# Tuning a minibinder's interface with a bacterial RNase H domain

The target was a bacterial RNase H type-1 domain-containing protein: MNFIIYTDGASRGNPGQSACGIVIQSPDGVIWVQDGKYLGITTNNVAEYHAVLWACQRLISDFTKHLPTSVEFRLDSLLLASQLSGKYKVKNANLQVLHQQIKELEKNLGQVTYNYTPRANNFLADKMANMVLDKQLSA

The starting design was a 78-residue minibinder: MEKSVRELLDEAERAARDPRTEYHDIRGVAIDIYLRIKGDPAWRQFLRDLRDVVLLAHYDKREAIRRLEEVLERMRAQ

Backbone model:
Amino acid sequence: MNFIIYTDGASRGNPGQSACGIVIQSPDGVIWVQDGKYLGITTNNVAEYHAVLWACQRLISDFTKHLPTSVEFRLDSLLLASQLSGKYKVKNANLQVLHQQIKELEKNLGQVTYNYTPRANNFLADKMANMVLDKQLSA
Amino acid sequence: MEKSVRELLDEAERAARDPRTEYHDIRGVAIDIYLRIKGDPAWRQFLRDLRDVVLLAHYDKREAIRRLEEVLERMRAQ
């Protein structure tokens, strides 16, 4: 099965209260997963890496009968897209751990690509992350 | 070999009635049916209901199963 995945990490402060959002869809635009997850206090880049990791985990857990053959991640961070594509080295130790976890899960996902997308195209993933932060702050 | 709509409905009903069924199993059978019928105008009216089952299953498995059973019944009646 072919997937297009939008991911976003949101942080209120850097470091600050953070969440991630994911949208997993087929190329024809059908949304199969839209969700958000609270991360606690962390940085923007860590939150964005957690979003990618969590999307990989959801692909494996939620599509056991429809294993990925191709996955295109769309990220609003050019740095993270370039790091995950292998174009730039990851020097930060916390990001290296997450990067390695993502690369291990990629082995189950077929062909994986990471592309930059403008923030406007990432609206729903951003919404999922911010809804979680709004809920957390009102509790 | 591609499964028939009838075969997929049978699988989905078995999954819905199995007490060991997890939310991802409900998602799986609903997606199978969706993908099988999405290009067929005769089945177009059920696509939204099947997608709603998929989206709901993670949050409320019991309600997703109830909605799946309702969709399956309507599809068999067609």

The site on the target comprised a strand from Trp32 to Asp35, the loop leading into it, nearby Met1, and a helix and loop spanning Arg58 to His66. The binder faced it with helices 2 and 3. All structures and binding changes were computed by a predictive model, not measured.

## Polar contacts and their surroundings

The first variant, Asp32Arg, replaced a helix 2 aspartate that formed a salt bridge with target Lys65 and a hydrogen bond with target His66. The predicted consequence for complex formation was a loss. No reliable pose emerged, but a positive charge beside Lys65 probably turned attraction into repulsion.

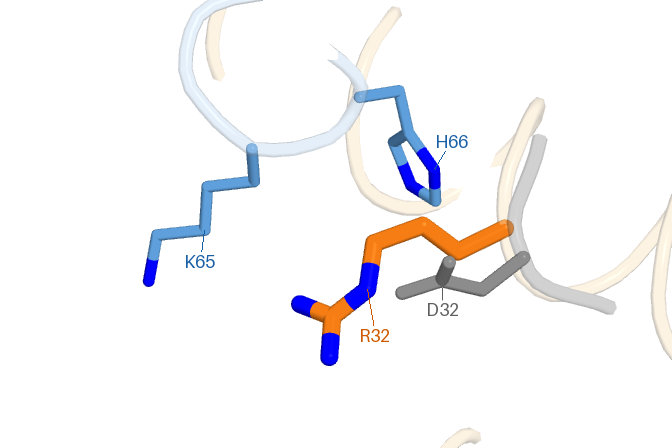
Asp32Arg beside target Lys65 and His66, with the old side chain in gray, the new one in orange and target residues in blue. Here and below, any dashes link polar atoms that lie close in one sampled model; the text goes by what most predictions agree on, which may be fewer bonds.

Tyr23Gln removed a helix 2 ring that lay against target Asp62 and hydrogen-bonded to it. Predicted binding resembled that of the starting design, so tyrosine stayed. Glutamine found no lasting partner, while binder Arg27 moved a hydrogen bond from the backbone of target Trp32 to that of Asp62, and binder His58 gained one to target Arg58. These adjustments may have compensated.

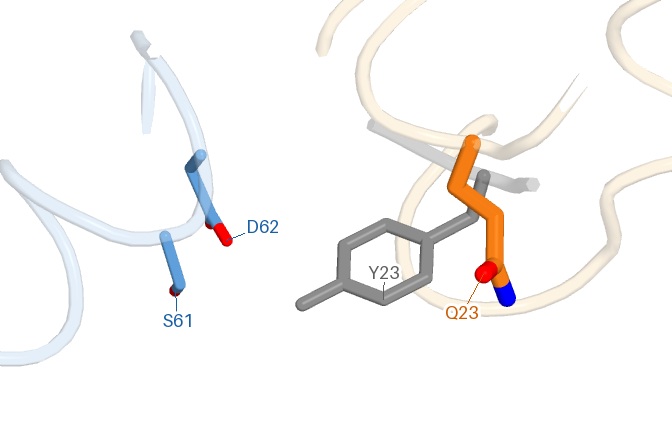
Tyr23Gln near target Ser61 and Asp62.

On helix 3, Tyr59Gln changed a residue that rested on target Asp35 and hydrogen-bonded to both it and the Gln34 backbone. The mutant was predicted to bind no differently and was set aside. Glutamine only grazed Asp35, suggesting that the tyrosine's contacts contributed little.

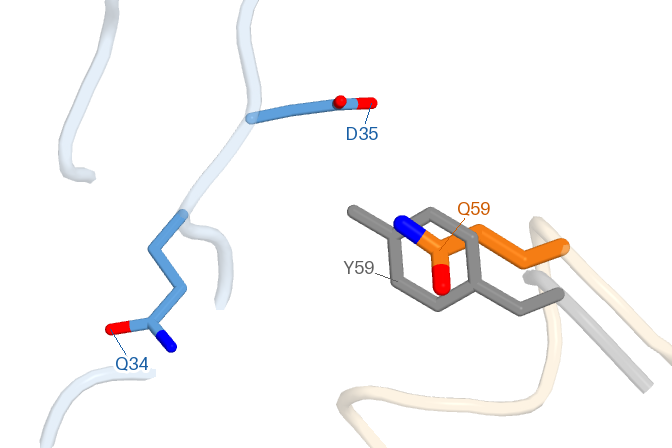
Tyr59Gln alongside target Gln34 and Asp35.

Tyr23Phe kept the ring but removed the hydroxyl available for hydrogen bonding to target Asp62. It made little difference to modelled complex formation and was not kept. The hydroxyl seemed dispensable, although the pose was too uncertain to interpret.

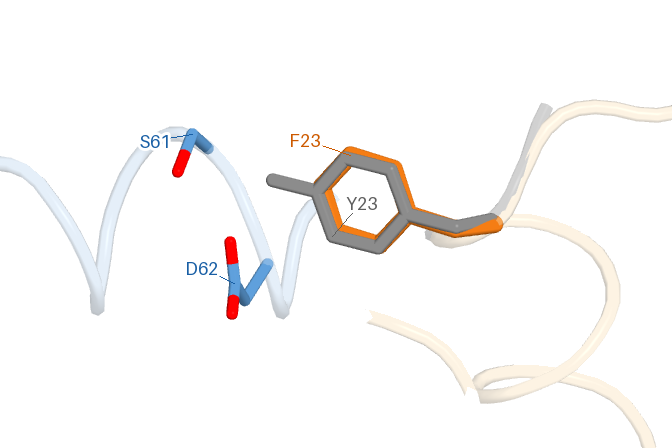
Tyr23Phe near target Ser61 and Asp62.

Gly28Asp added a side chain where helix 2 just brushed target Lys65 and His66. Predicted binding trailed that of the starting design. There was no dependable pose, but crowding against the target's loop may have outweighed any attraction to Lys65.

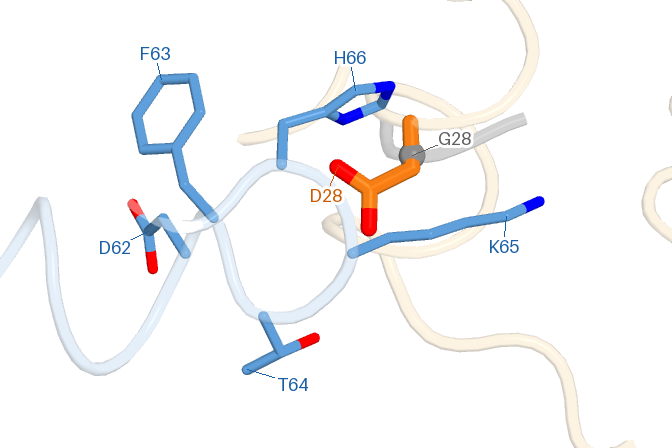
Gly28Asp with the target segment from Asp62 to His66.

## Around target Trp32 and Arg58

Tyr34His put a smaller ring at a helix 2 position that leaned on target Val30 and Trp32. The mutant was predicted to bind far better and became the best design so far. Histidine touched the same residues. Elsewhere, binder Leu55 reached target Val33 and binder Arg27 bonded to the backbone of target Asp62, while binder Asp32 lost its salt bridge and binder Arg51 eased off target Val30. The smaller ring may have let the helices settle differently, though the contacts did not explain so large a gain.

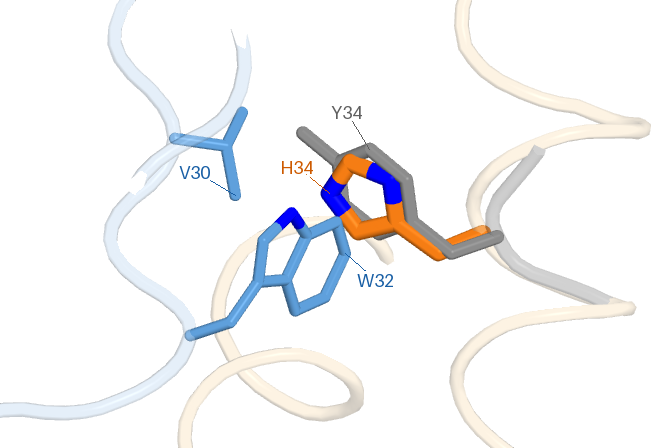
Tyr34His beside target Val30 and Trp32.

With His34 in place, His58Phe altered a helix 3 residue that lay against target Arg58. The computed consequence was a large loss in complex formation. No trustworthy pose resulted; perhaps the larger, nonpolar ring fitted poorly on this charged surface.

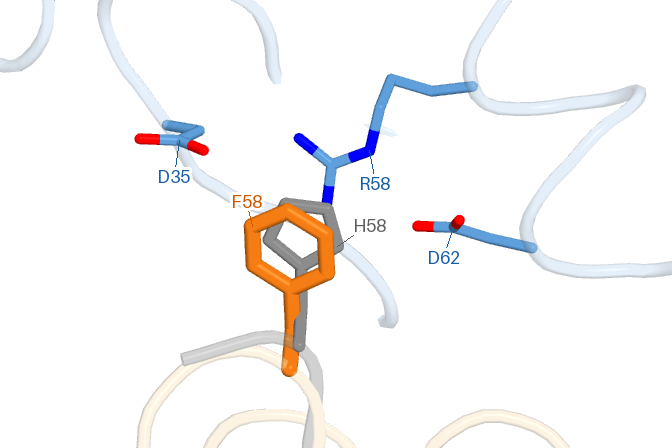
His58Phe with target Asp35, Arg58 and Asp62.

Leu55Gln replaced a helix 3 leucine that covered target Ile31, Trp32 and Val33. Predicted binding fell far behind that of the best design so far. Glutamine hydrogen-bonded to the backbone of target Ile31 but gave up the leucine's packing, apparently a poor trade on a hydrophobic patch.

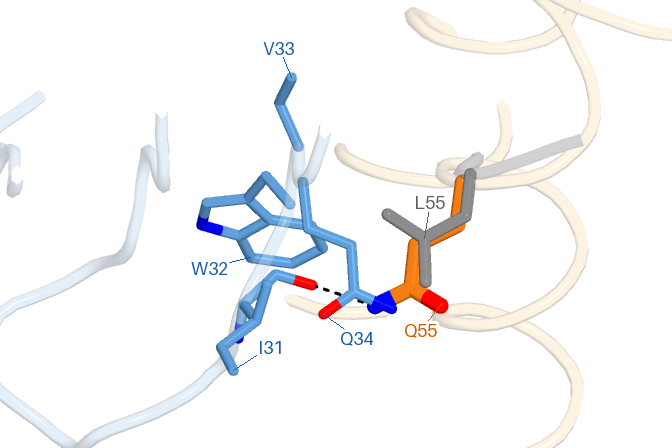
Leu55Gln alongside target Ile31, Trp32, Val33 and Gln34.

Ile31Asn changed the binder's own Ile31, on helix 2, which sat among target Met1, Trp32, Phe63 and His66. The mutant was predicted to bind far worse. It could not be placed with confidence, but a short amide would probably underfill this largely nonpolar pocket and be costly to bury.

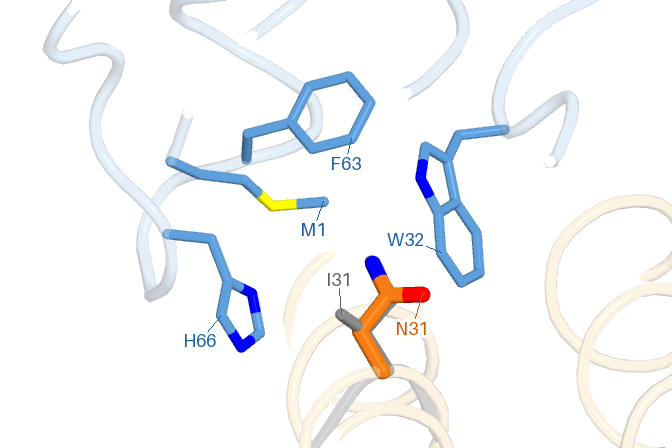
Ile31Asn, laid onto the earlier design's pose, with target Met1, Trp32, Phe63 and His66.

## Beside target Asp62

Tyr23Arg put a positive charge where tyrosine had touched and hydrogen-bonded to target Asp62. The predicted effect on complex formation was a loss. Arg23 held no steady contact, and salt bridges formed instead from binder Arg27 to target Asp62 and from binder Asp25 to target Lys65. Glutamine had also lost contact here without a clear penalty, so arginine's charge or length was the likelier problem.

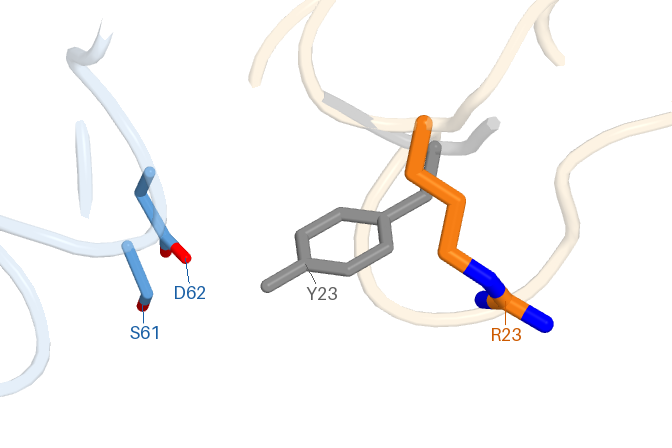
Tyr23Arg near target Ser61 and Asp62.

## The patch from target Met1 to Val30

Ile31Met exchanged the branched binder residue among target Met1, Trp32, Phe63 and His66 for a longer, flexible one. Predicted binding surpassed that of the best design so far, and the mutation joined Tyr34His. Methionine kept the same partners, and binder Leu35 now met target Met1. A pliable hydrophobic chain probably fitted the pocket more closely.

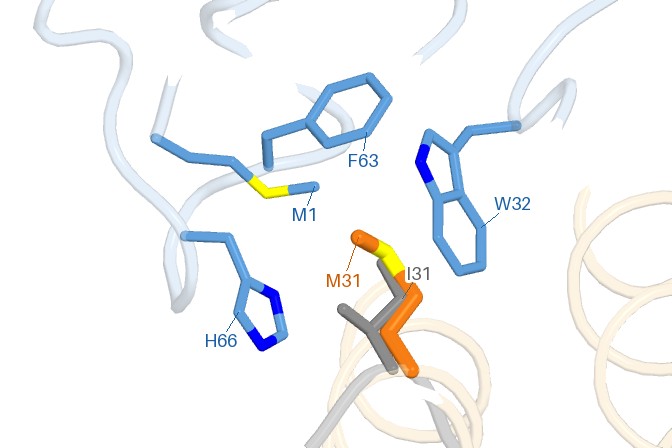
Ile31Met among target Met1, Trp32, Phe63 and His66.

Arg51Gln shortened and neutralized a helix 3 residue that only skimmed target Val30 and Ile31. The mutant was predicted to bind better and was carried forward. Glutamine settled against Val30 and hydrogen-bonded to the backbone of target Ile31. Trading a long, positive side chain for one that fitted against this nonpolar loop may have been the main benefit.

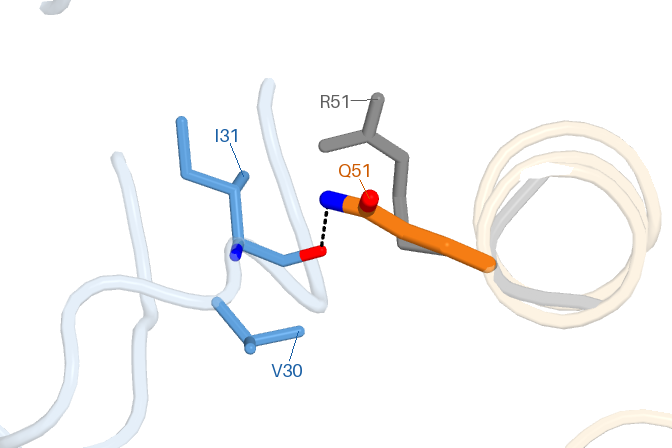
Arg51Gln beside target Val30 and Ile31.

Met31Ile restored the original residue where methionine touched target Met1, Trp32, Phe63 and His66. The result was a loss in modelled complex formation, so methionine stayed. Isoleucine no longer touched Met1 but kept the other partners, supporting the idea that methionine's reach and flexibility helped.

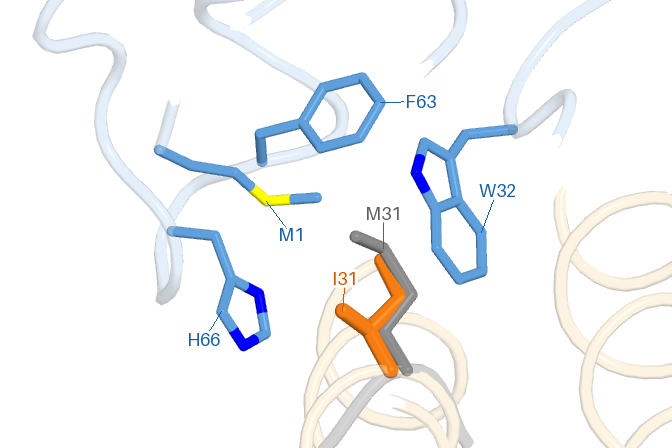
Met31Ile with target Met1, Trp32, Phe63 and His66.

Leu35Glu introduced an acid where helix 2 rested on target Met1. Predicted binding lagged far behind that of the best design so far. Glutamate still touched Met1, but binder Leu55 lost its hold on target Trp32 and Val33, and binder Arg27 rearranged. A charge against the nonpolar patch seemed to disturb the seating of both helices.

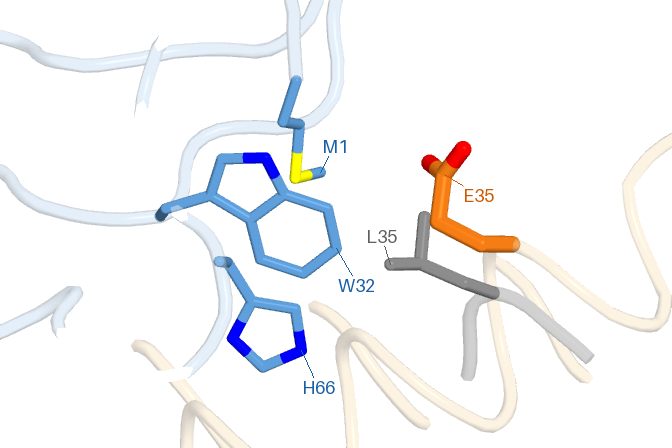
Leu35Glu with target Met1, Trp32 and His66.

## The target's helix and the loop at Val30

Arg27Met replaced a helix 2 arginine that lay on target Asp62 and hydrogen-bonded to the backbones of target Trp32 and Asp62. The mutant was predicted to bind far better and became the best design so far. Methionine nestled against target Asp62 and Phe63. Binder Tyr23 gained a hydrogen bond to target Ser61, while binder His24 met target Asp62 and bonded to Thr64. Extending the hydrophobic contact probably seated this end of helix 2 more snugly.

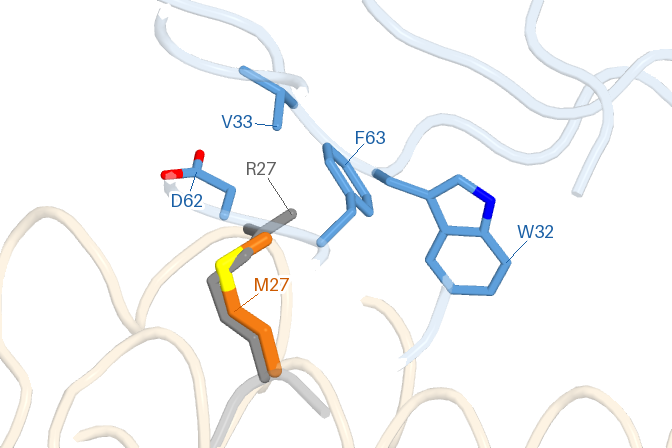
Arg27Met among target Trp32, Val33, Asp62 and Phe63.

Gln51Glu put a negative charge on the residue that touched target Val30 and bonded to the backbone of target Ile31. Computed complex formation was about the same, and glutamine stayed. Glutamate kept the Val30 contact without the hydrogen bond, suggesting that this bond mattered little.

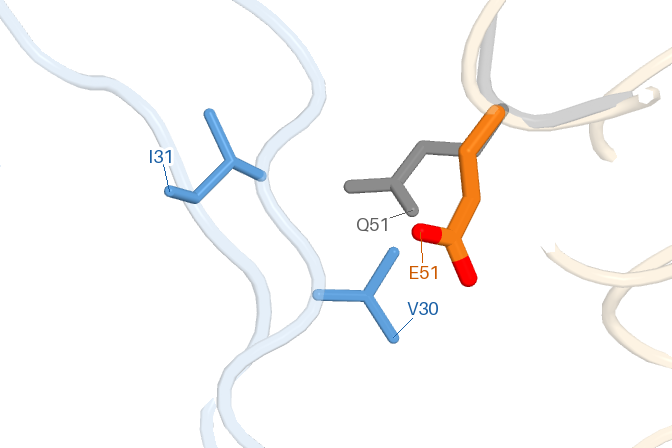
Gln51Glu beside target Val30 and Ile31.

His58Val placed a small, branched side chain where histidine leaned on target Arg58. Predicted binding resembled that of the best design so far, which was retained. Valine scarcely reached Arg58, so the earlier loss with phenylalanine more likely reflected its bulk than a need for histidine.

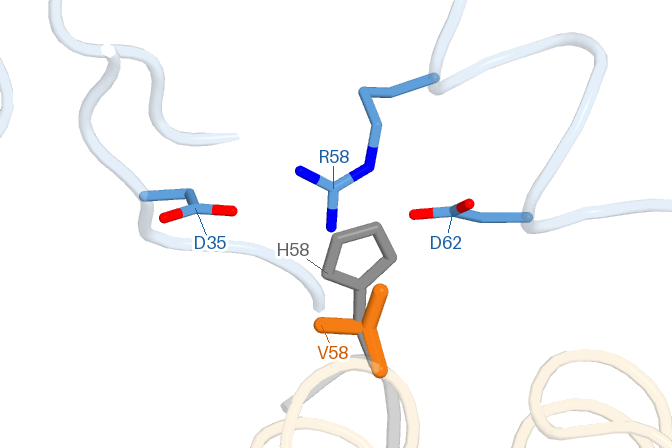
His58Val with target Asp35, Arg58 and Asp62.

Tyr23Arg was tried again, now alongside binder Met27, replacing a tyrosine that lay on target Asp62 and hydrogen-bonded to it and Ser61. The mutant was predicted to bind worse and was dropped. Arginine again found no stable partner, and binder His24 lost its bond to target Thr64. With binder Arg27 gone, repulsion between the two arginines could not explain this loss; arginine itself seemed ill suited to the position.

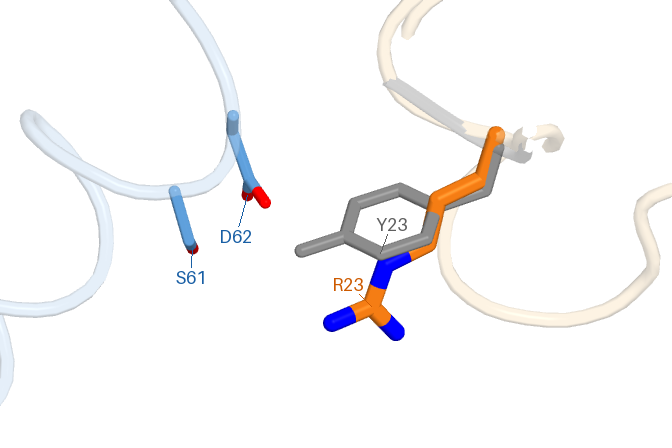
Tyr23Arg near target Ser61 and Asp62.

## The whole interface

The best design overall carried Arg27Met/Ile31Met/Tyr34His/Arg51Gln. It had a confidently modelled interface and was predicted to bind far better than the start.

Its sequence was: MEKSVRELLDEAERAARDPRTEYHDIMGVAMDIHLRIKGDPAWRQFLRDLQDVVLLAHYDKREAIRRLEEVLERMRAQ

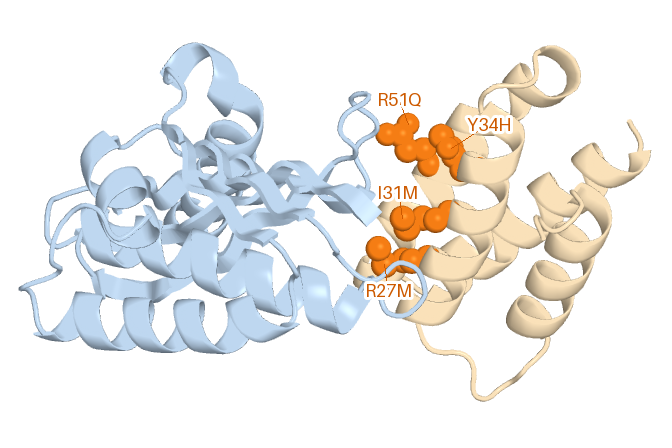
The final complex, with the target in pale blue, the binder in pale orange and the side chains that differ from the start as orange spheres.

The predictions favored a binder that covered the target's nonpolar surface around Met1, Trp32 and Phe63, using flexible methionines at binder positions 27 and 31 and leucines at 35 and 55. Beside target Val30, they preferred histidine to tyrosine at binder position 34 and glutamine to arginine at 51, where glutamate served about as well.

Some polar contacts were more forgiving: binder position 23 accepted glutamine or phenylalanine, 58 accepted valine, and 59 accepted glutamine. The predictions argued against polar or charged replacements at 31, 35 and 55, a bulky phenylalanine at 58, aspartate in place of Gly28, and arginine at 23 or 32. On this target, they generally rewarded well-fitted hydrophobic packing more than an added hydrogen bond or a seemingly complementary charge.